# An antibody Fv against a DUF1893 domain

The surface covered by this binder was a loop and the neighboring helix, where acidic and basic side chains lay among exposed hydrophobic ones. It belonged to a DUF1893 domain-containing protein from a Candidatus Woesearchaeota archaeon. All structures and effects described here came from comparing computer predictions, not from measurements.

Target sequence: MLDKLRDRSLVVIKDGNIIFESDKDRLRPIIMCINKQDIRGSIVLDKVVGLAAAKLFAFAKVKKVYAKIASKAAVNYLGGNIRAQKIVDNVMNDDMTEICPMERLAEKIDSKELFEKLNK

Starting Fv: VH: EVQLQQSGTVLARPGASVKMSCEASGYTFTDYSIHWLKKRPGQGLEWIGTINPELGATSYNQRFKGKAKLTAVTSTSTAYMELSSLTNEDSAVYYCTRKDLKNPDDAGFDYWGQGTTLTVSS VL: DIQMTQTTSSLSASLGDRVTISCRASQDIYGELTWYQQKPDGTVKLLIYYTDKLHSGVPSRFSGSGSGTDYSLTISNLEQEDVANYFCQQGLKYPYTFGGGTKLEIK

In silico complex, binder last:
């Protein structure tokens, strides 16, 4: 399944068709996808899935997530709706000096609030 | 008990360099980033930068790039900050502190060193 | 950089009072606001993180509130040991930045 991610960071498949793809990292492509497409019941392939991404996918009612890397919190949140090649403790910032701030925000607010704050 | 023990007061001349230390004890050193702060009289705290001791990865406040260099030695649980090309503006108290790298719910600097006073005078 | 402002630099109050210290960010910091206490001897303690979460061992008379750009620290039932400098910090993005502090004194 993750073979279909290829060299992208995000691929969304619905009814057997790729309906969205991006090579941009982090959460912006997910927000753009939700605004442009109805991805309810879709399959998502993603390079790195933390709790913030997991909550956005749940908000959009995605059927299944396949991740190269997922955090423990993301796996716990999505349960049987995620498969990850590698599970890590936390998604880190680009400098690798701390936990990504959006992961901290995602711990505090629900998926609807998270989408609304990030969709500004 | 968690402790961050900083090295002693430094008197220095303009143009010199100084390397100060922050020795950690009572916790797993590589579970926490070390952050360095500058405090001048009558001014607020400034964040200098941070080091992830496990990876040696660093991030700096742009104002301190080229001024400060952060390193860490995991075998002795000690972080270091070197300040170069000293001027009177570098006279301050410098703090080390830690922040959890593992727990996303912990966003604060929970333990601080006692501070190292640097005086730069001609 | 995100600017953190504490407009009140000093505050005098009586034992048993309830005091509120304000902190404002120059942009939304999504609740990534931390409060510290620095005693006259220089010792710094973490009081509150994530706006309103009390750090372990901190008395419950300390509380935090706020959202967006505006945040507050409240100390209820003021005690002599609360004489200190109180400052806020945003933890959203580098460089981390601090308020200038509010010195609390007992009359």
């Amino acid at each position: 399944m993750l073979d279909k991610l290829r060299d992208r960071s995000l691929v969304v498949i619905k009814d057997g068709n790729i309906i969205f793809e991006s090579d941009k990292d982090r959460l912006r492509p997910i927000i753009m996808c939700i605004n442009k497409q109805d991805i309810r019941g879709s399959i998502v392939l993603d390079k790195v899935v933390g709790l913030a991404a997991a909550k956005l996918f749940a908000f959009a009612k995605v059927k299944k997530v396949y991740a190269k890397i997922a955090s423990k919190a993301a796996v716990n949140y999505l349960g049987g709706n995620i498969r990850a090649q590698k599970i890590v403790d936390n998604v880190m910032n680009d400098d690798m000096t701390e936990i990504c701030p959006m992961e901290r925000l995602a711990e505090k607010i629900d998926s609807k609030e998270l989408f609304e704050k990030l969709n500004k | 008990e968690v402790q961050l023990q900083q090295s002693g007061t430094v008197l220095a001349r303009p143009g010199a360099s100084v390397k100060m230390s922050c020795e950690a004890s009572g916790y797993t050193f590589t579970d926490y980033s070390i952050h360095w702060l500058k405090k001048r009289p009558g001014q607020g705290l400034e964040w200098i930068g941070t080091i992830n001791p496990e990876l040696g990865a660093t991030s700096y406040n742009q104002r301190f790039k080229g001024k400060a260099k952060l390193t860490a030695v995991t075998s002795t649980s000690t972080a270091y900050m070197e300040l170069s090309s000293l001027t009177n503006e570098d006279s301050a108290v410098y703090y080390c502190t830690r922040k959890d790298l593992k727990n996303p719910d912990d966003a604060g600097f929970d333990y601080w060193g006692q501070g190292t006073t640097l005086t730069v005078s001609s | 950089d995100i600017q953190m402002t504490q407009t009140t630099s000093s505050l005098s109050a009586s034992l048993g009072d309830r005091v509120t210290i304000s902190c404002r960010a120059s942009q939304d910091i999504y609740g990534e606001l931390t409060w510290y206490q620095q005693k006259p001897d220089g010792t710094v303690k973490l009081l509150i993180y994530y706006t309103d979460k009390l750090h372990s061992g901190v008395p419950s008379r300390f509380s935090g509130s706020g959202s967006g750009t505006d945040y507050s620290l409240t100390i209820s039932n003021l005690e002599q040991e609360d004489v200190a400098n109180y400052f806020c910090q945003q933890g959203l993005k580098y460089p981390y930045t601090f308020g200038g502090g509010t010195k609390l004194e007992i009359k």

H: and L: mark the binder's heavy and light chains, each numbered sequentially, and unprefixed residues are the target's. Each mutant was built on the template, the best design up to that point.

Initially, CDR-H2 covered Asp95 to Thr97, and CDR-H3 reached Asn90, Glu98, Ile99 and Glu107. The light chain met Thr97 and Glu98 and surrounded Arg104.

## CDR-H3 beside the helix

The mutant combining H:p.Pro104Phe, H:p.Ala107Tyr and L:p.Gly31Gln, set against the template, was a far weaker predicted binder. H:Pro104 had rested on Ile99 and Glu107, H:Ala107 had grazed Arg104, and L:Gly31 had lacked a stable contact. All the replacements added bulk, so crowding was plausible, but no reliable pose emerged to confirm it.

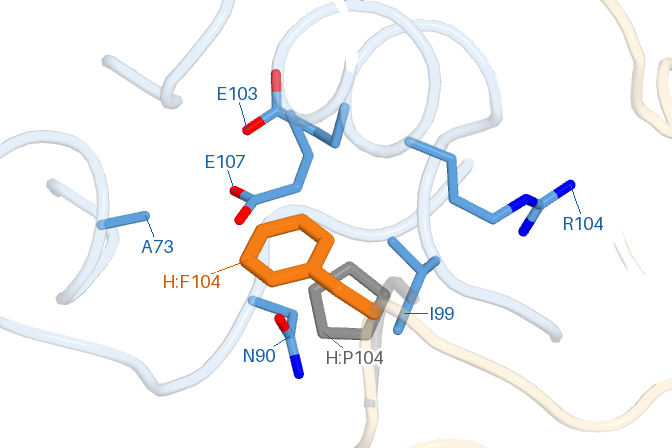
H:p.Pro104Phe near Ile99 and Glu107, with the old side chain gray, the new one orange and target residues blue. Only one of the repeated predictions is pictured each time, with dashes for its possible hydrogen bonds; only those that persist from model to model count as bonds in the text.

H:p.Asn103Ser with H:p.Pro104Leu made predicted binding essentially no different. Serine, like asparagine, only brushed Ile99, while leucine kept proline's contacts and reached Glu103. L:Glu32 gained packing on Arg104 and L:Tyr94 lost its packing on Glu98, so the changes may have cancelled out.

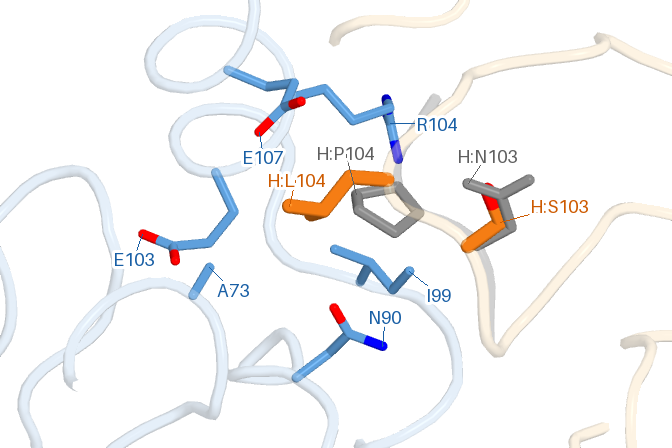
H:p.Asn103Ser and H:p.Pro104Leu near Ile99, Glu103 and Glu107.

Carrying H:p.Pro104Tyr and H:p.Ala107Phe, the binder was greatly impaired in modelled binding. Tyrosine added packing on Asn90 and Glu103, whereas phenylalanine lost alanine's faint touch on Arg104. These contacts did not explain so large a drop.

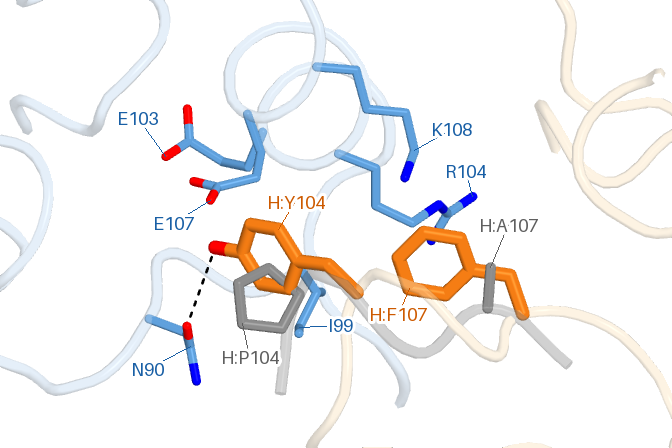
H:p.Pro104Tyr and H:p.Ala107Phe near Asn90, Ile99, Arg104 and Glu107.

## The light-chain loops and CDR-H2

Relative to the template, H:p.Pro104Met, L:p.Tyr50Glu and L:p.Tyr94Asp seemed to strongly disfavor the predicted complex. L:Tyr50 had hydrogen-bonded to Arg104 and lain against it and Lys108, while L:Tyr94 had hydrogen-bonded to Thr97 and packed on Glu98. The mutant could not be placed confidently, leaving methionine's fit unknown. Losing the rings and bringing an acid near Glu98 may have contributed.

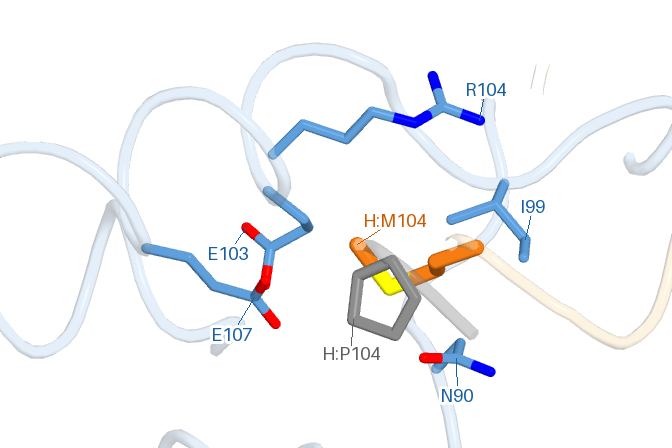
H:p.Pro104Met near Ile99, Glu103 and Glu107.

The L:p.Tyr30Phe and L:p.Leu92Lys mutant was expected to be a much weaker binder than the template. The tyrosine had packed on Leu105 and Lys117, and the leucine had skimmed Pro101 and Met102. A charge beside that hydrophobic patch could be costly, though the new pose was too uncertain to tell.

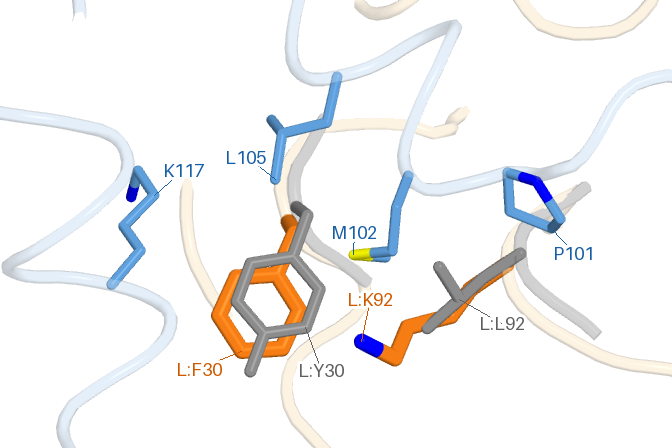
L:p.Tyr30Phe and L:p.Leu92Lys, laid onto the template's pose, near Pro101, Met102, Leu105 and Lys117.

H:p.Ser33Asn with H:p.Ala57Phe made predicted binding far weaker. H:Ser33 had lain at the edge of Thr97, and H:Ala57 against Met96. No trustworthy arrangement was found, perhaps because this loop left little room for larger side chains.

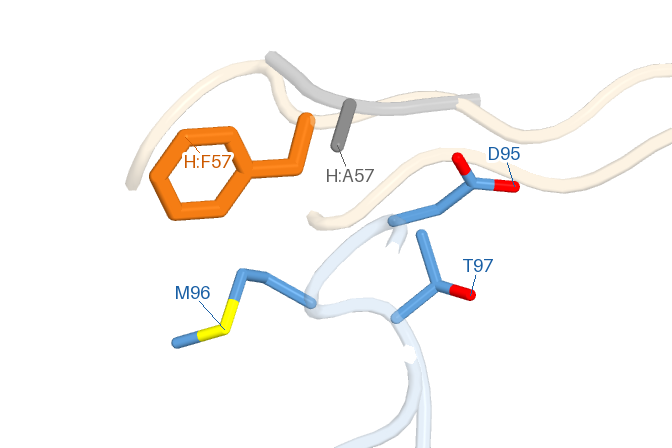
H:p.Ala57Phe near Asp95, Met96 and Thr97.

Carrying H:p.Lys102Val and L:p.Tyr94Ile, the binder was severely impaired in computed binding. H:Lys102 had bonded to Asn90 through its backbone, which valine could in principle still do, but isoleucine had no hydroxyl to offer Thr97. Without a dependable pose, the cause remained open.

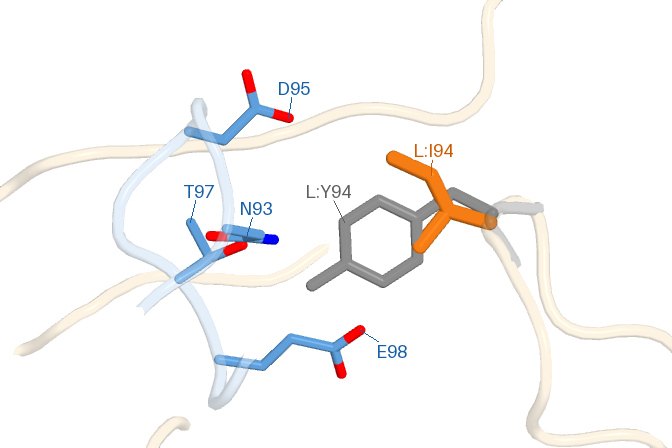
L:p.Tyr94Ile, laid onto the template's pose, near Thr97 and Glu98.

Together, H:p.Asn52Ile, H:p.Leu55Phe and L:p.Tyr94Asp appeared to disfavor the modelled complex heavily. H:Asn52 had hydrogen-bonded to the backbone of Met96, on which H:Leu55 packed. Isoleucine's side chain could not make that bond, and L:Tyr94 was again removed. These were plausible costs, but the binder's position was unresolved.

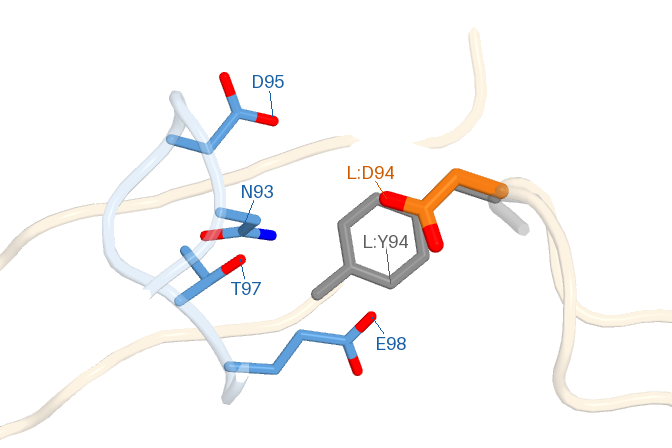
L:p.Tyr94Asp, laid onto the template's pose, near Asp95, Thr97 and Glu98.

## The rim and the surroundings of Arg104

The mutant with H:p.Glu54Ala, H:p.Asn103Ser and L:p.Tyr30Leu was a stronger predicted binder than the template. Neither residue at H:54 held a steady contact, and serine again only brushed Ile99. Leucine gave up tyrosine's packing on Leu105 and Lys117, merely grazing Met102 and Lys117, while H:Pro104 gained packing on Arg104. A subtle reseating may have helped, but no single mutation could be credited. All three were carried into the new template.

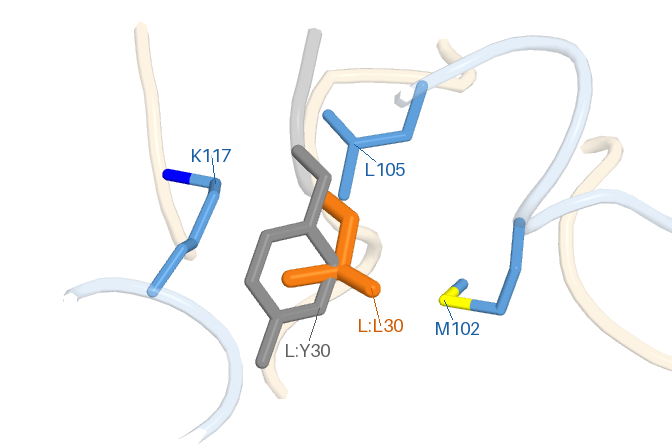
L:p.Tyr30Leu near Met102, Leu105 and Lys117.

H:p.Pro104Tyr, L:p.Leu30Tyr and L:p.Lys93Glu made expected binding much weaker. H:Tyr104 added packing on Asn90 and Glu103 and a hydrogen bond to Asn90, L:Tyr30 packed on Met102, Leu105 and Lys117, and L:93 still had no stable contact. However, H:Lys102 lost its backbone bond to Asn90 and H:Ala57 left Met96. The ring at H:104 may have gained its contacts at the expense of others.

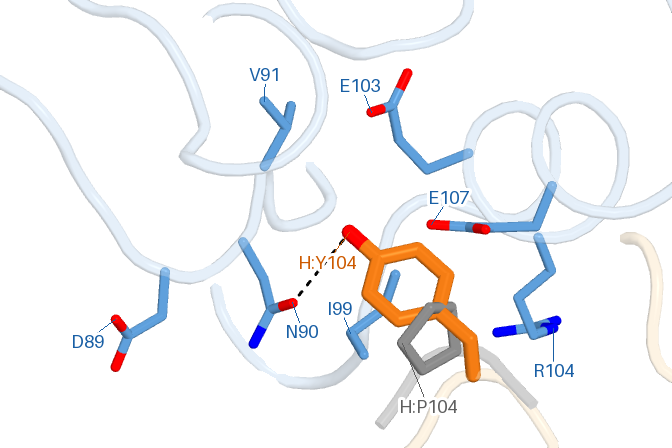
H:p.Pro104Tyr near Asn90, Ile99, Glu103, Arg104 and Glu107.

Carrying H:p.Thr58Ala, H:p.Ser103Tyr and L:p.Gly91Ser, the binder was greatly impaired in predicted binding. The heavy-chain positions had made only glancing contacts, H:58 with Asp95 and Thr97 and H:103 with Ile99, but the backbone of L:Gly91 had bonded to Arg104. Added bulk might have disturbed the fit there, although no credible pose was obtained.

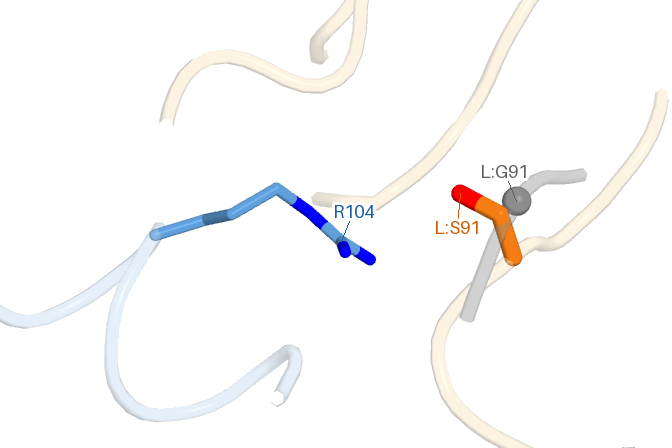
L:p.Gly91Ser beside Arg104.

Relative to the template, H:p.Pro104Leu with L:p.Glu32Phe seemed to favor complex formation in the predictions. Leucine packed on Ile99, Glu103 and Glu107, giving up proline's contact with Arg104. Phenylalanine traded a salt bridge with Arg104 for packing on Pro101, Arg104 and Leu105. Arg104 left the backbone of L:Gly91 and bonded to those of H:Asp100 and H:Ser103. H:Asp105 no longer sat near the like-charged Glu107, though L:Tyr94 lost its packing on Glu98.

Covering a hydrophobic patch while the arginine found other polar partners may have outweighed the lost salt bridge. The leucine had earlier been part of a neutral mutant, which hinted at a role for phenylalanine, but the backgrounds differed. Both mutations joined the template.

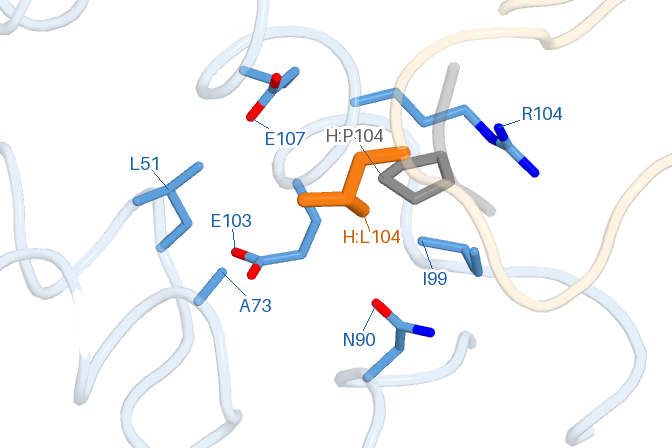
H:p.Pro104Leu near Ile99, Glu103, Arg104 and Glu107.

## CDR-H3 and its neighbors

The H:p.Phe109Leu and L:p.His55Gln mutant, set against the template, was a roughly equivalent predicted binder. Neither position touched the target consistently before or after, which probably explained the tolerance. The template stayed as it was.

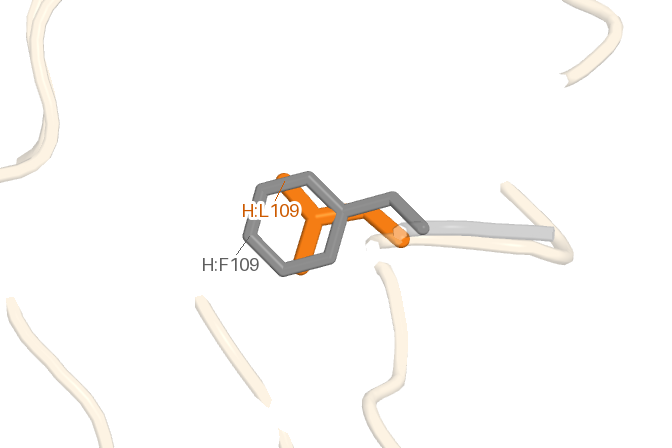
H:p.Phe109Leu, with no target residue close enough to be drawn.

H:p.Asn52Leu, H:p.Lys99Arg and H:p.Asp105Leu made modelled binding far weaker. H:Leu52 lost the bond to the Met96 backbone and only skimmed the loop. H:Arg99 kept lysine's packing on Glu98 and added a salt bridge to it, but lay near the like-charged Arg104. H:Leu105 forfeited a salt bridge that aspartate had formed with Lys108 in this template. New backbone bonds from H:Leu104 and H:Leu105 to Arg104 apparently did not compensate.

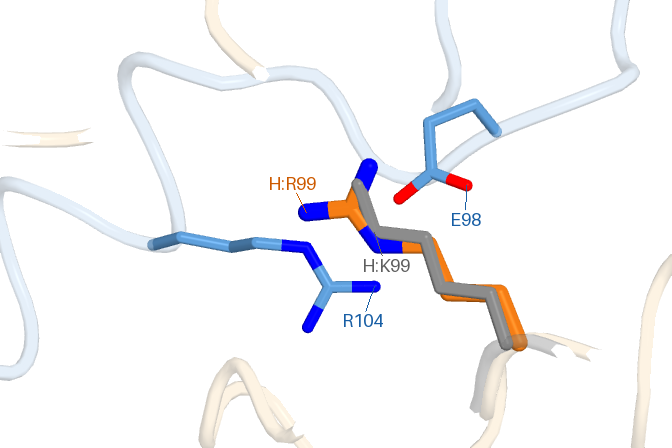
H:p.Lys99Arg near Glu98 and Arg104.

Carrying H:p.Thr50Ile, H:p.Lys102Gln and H:p.Asp106Leu, the binder was impaired in expected binding. Isoleucine extended threonine's packing from Thr97 to Glu98, and H:106 went from grazing Arg104 to a backbone bond with it. Glutamine kept the bond to Asn90 but lost lysine's salt bridge with Asp89. The bridge from H:Asp105 to Lys108 also vanished, as did the packing of H:Lys99 on Glu98. The lost charge pairs may have outweighed the gains, which included bonds from L:Tyr94 to Asn93 and Glu98.

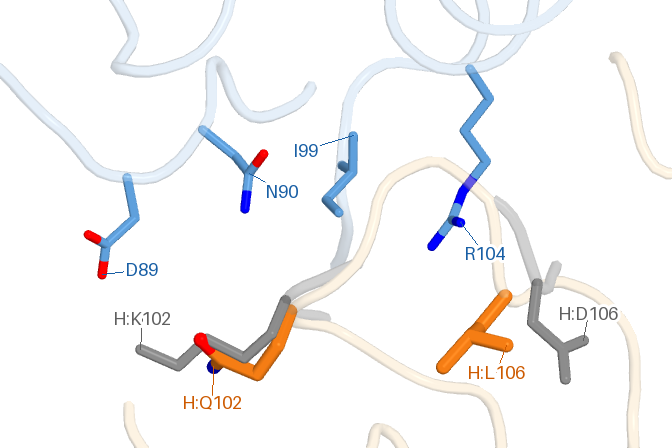
H:p.Lys102Gln and H:p.Asp106Leu near Asp89, Asn90 and Arg104.

Relative to the template, H:p.Leu104Phe with L:p.Tyr50Ile seemed to strongly disfavor the computed complex. Phenylalanine kept Ile99 and Glu107, exchanged Glu103 for Ala73 and gained a backbone bond to Arg104. Isoleucine, like tyrosine, packed on Lys108. The contacts did not account for the decline, although every mutant with a ring at H:104, or without L:Tyr50, had fared badly.

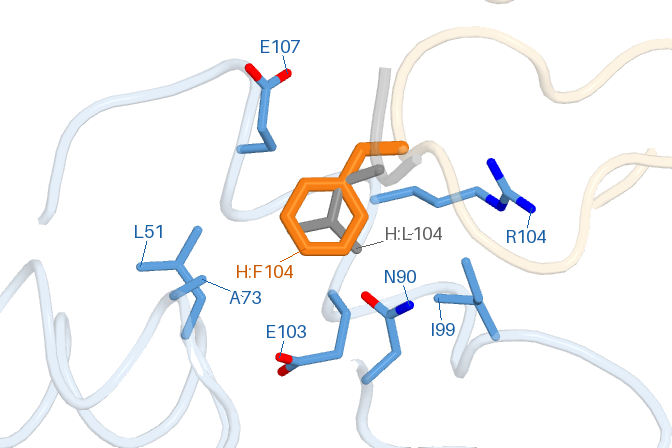
H:p.Leu104Phe near Ala73, Ile99, Arg104 and Glu107.

## The whole interface

The best design carried H:p.Glu54Ala, H:p.Asn103Ser, H:p.Pro104Leu, L:p.Tyr30Leu and L:p.Glu32Phe. It was predicted to bind far better than the starting Fv, with a confidently modelled interface.

Final Fv: VH: EVQLQQSGTVLARPGASVKMSCEASGYTFTDYSIHWLKKRPGQGLEWIGTINPALGATSYNQRFKGKAKLTAVTSTSTAYMELSSLTNEDSAVYYCTRKDLKSLDDAGFDYWGQGTTLTVSS VL: DIQMTQTTSSLSASLGDRVTISCRASQDILGFLTWYQQKPDGTVKLLIYYTDKLHSGVPSRFSGSGSGTDYSLTISNLEQEDVANYFCQQGLKYPYTFGGGTKLEIK

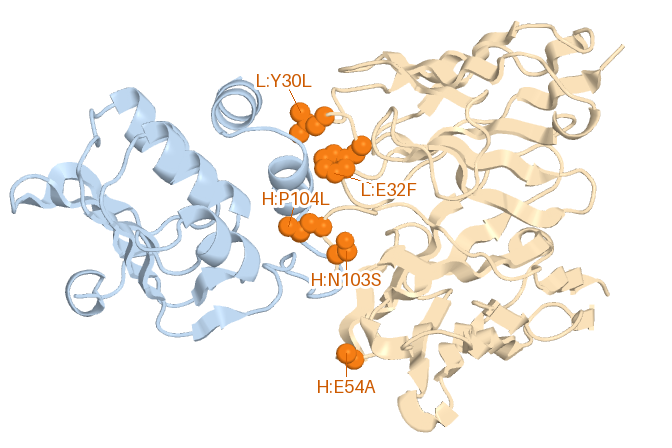
The final complex, with the target pale blue, the binder pale orange and side chains differing from the start as orange spheres.

Along the helix, the predictions favored leucine at H:104 against Ile99, Glu103 and Glu107, together with phenylalanine at L:32 over Pro101, Arg104 and Leu105, while CDR-H3 backbone groups held Arg104. On either side, they favored opposite charges: H:Lys102 for Asp89 and H:Asp105 for Lys108, on which L:Tyr50 also packed. The target's loop was best served by hydrogen bonds from H:Asn52, H:Ser59 and L:Tyr94, with H:Leu55 and the small H:Ala57 against Met96.

The predictions argued against rings at H:104, hydrophobic replacements for H:Asn52, removing L:Tyr50 or L:Tyr94, and neutralizing the flanking charges. Because mutations always came in combination, each preference remained an inference, and extra contacts alone did not reliably improve predicted binding.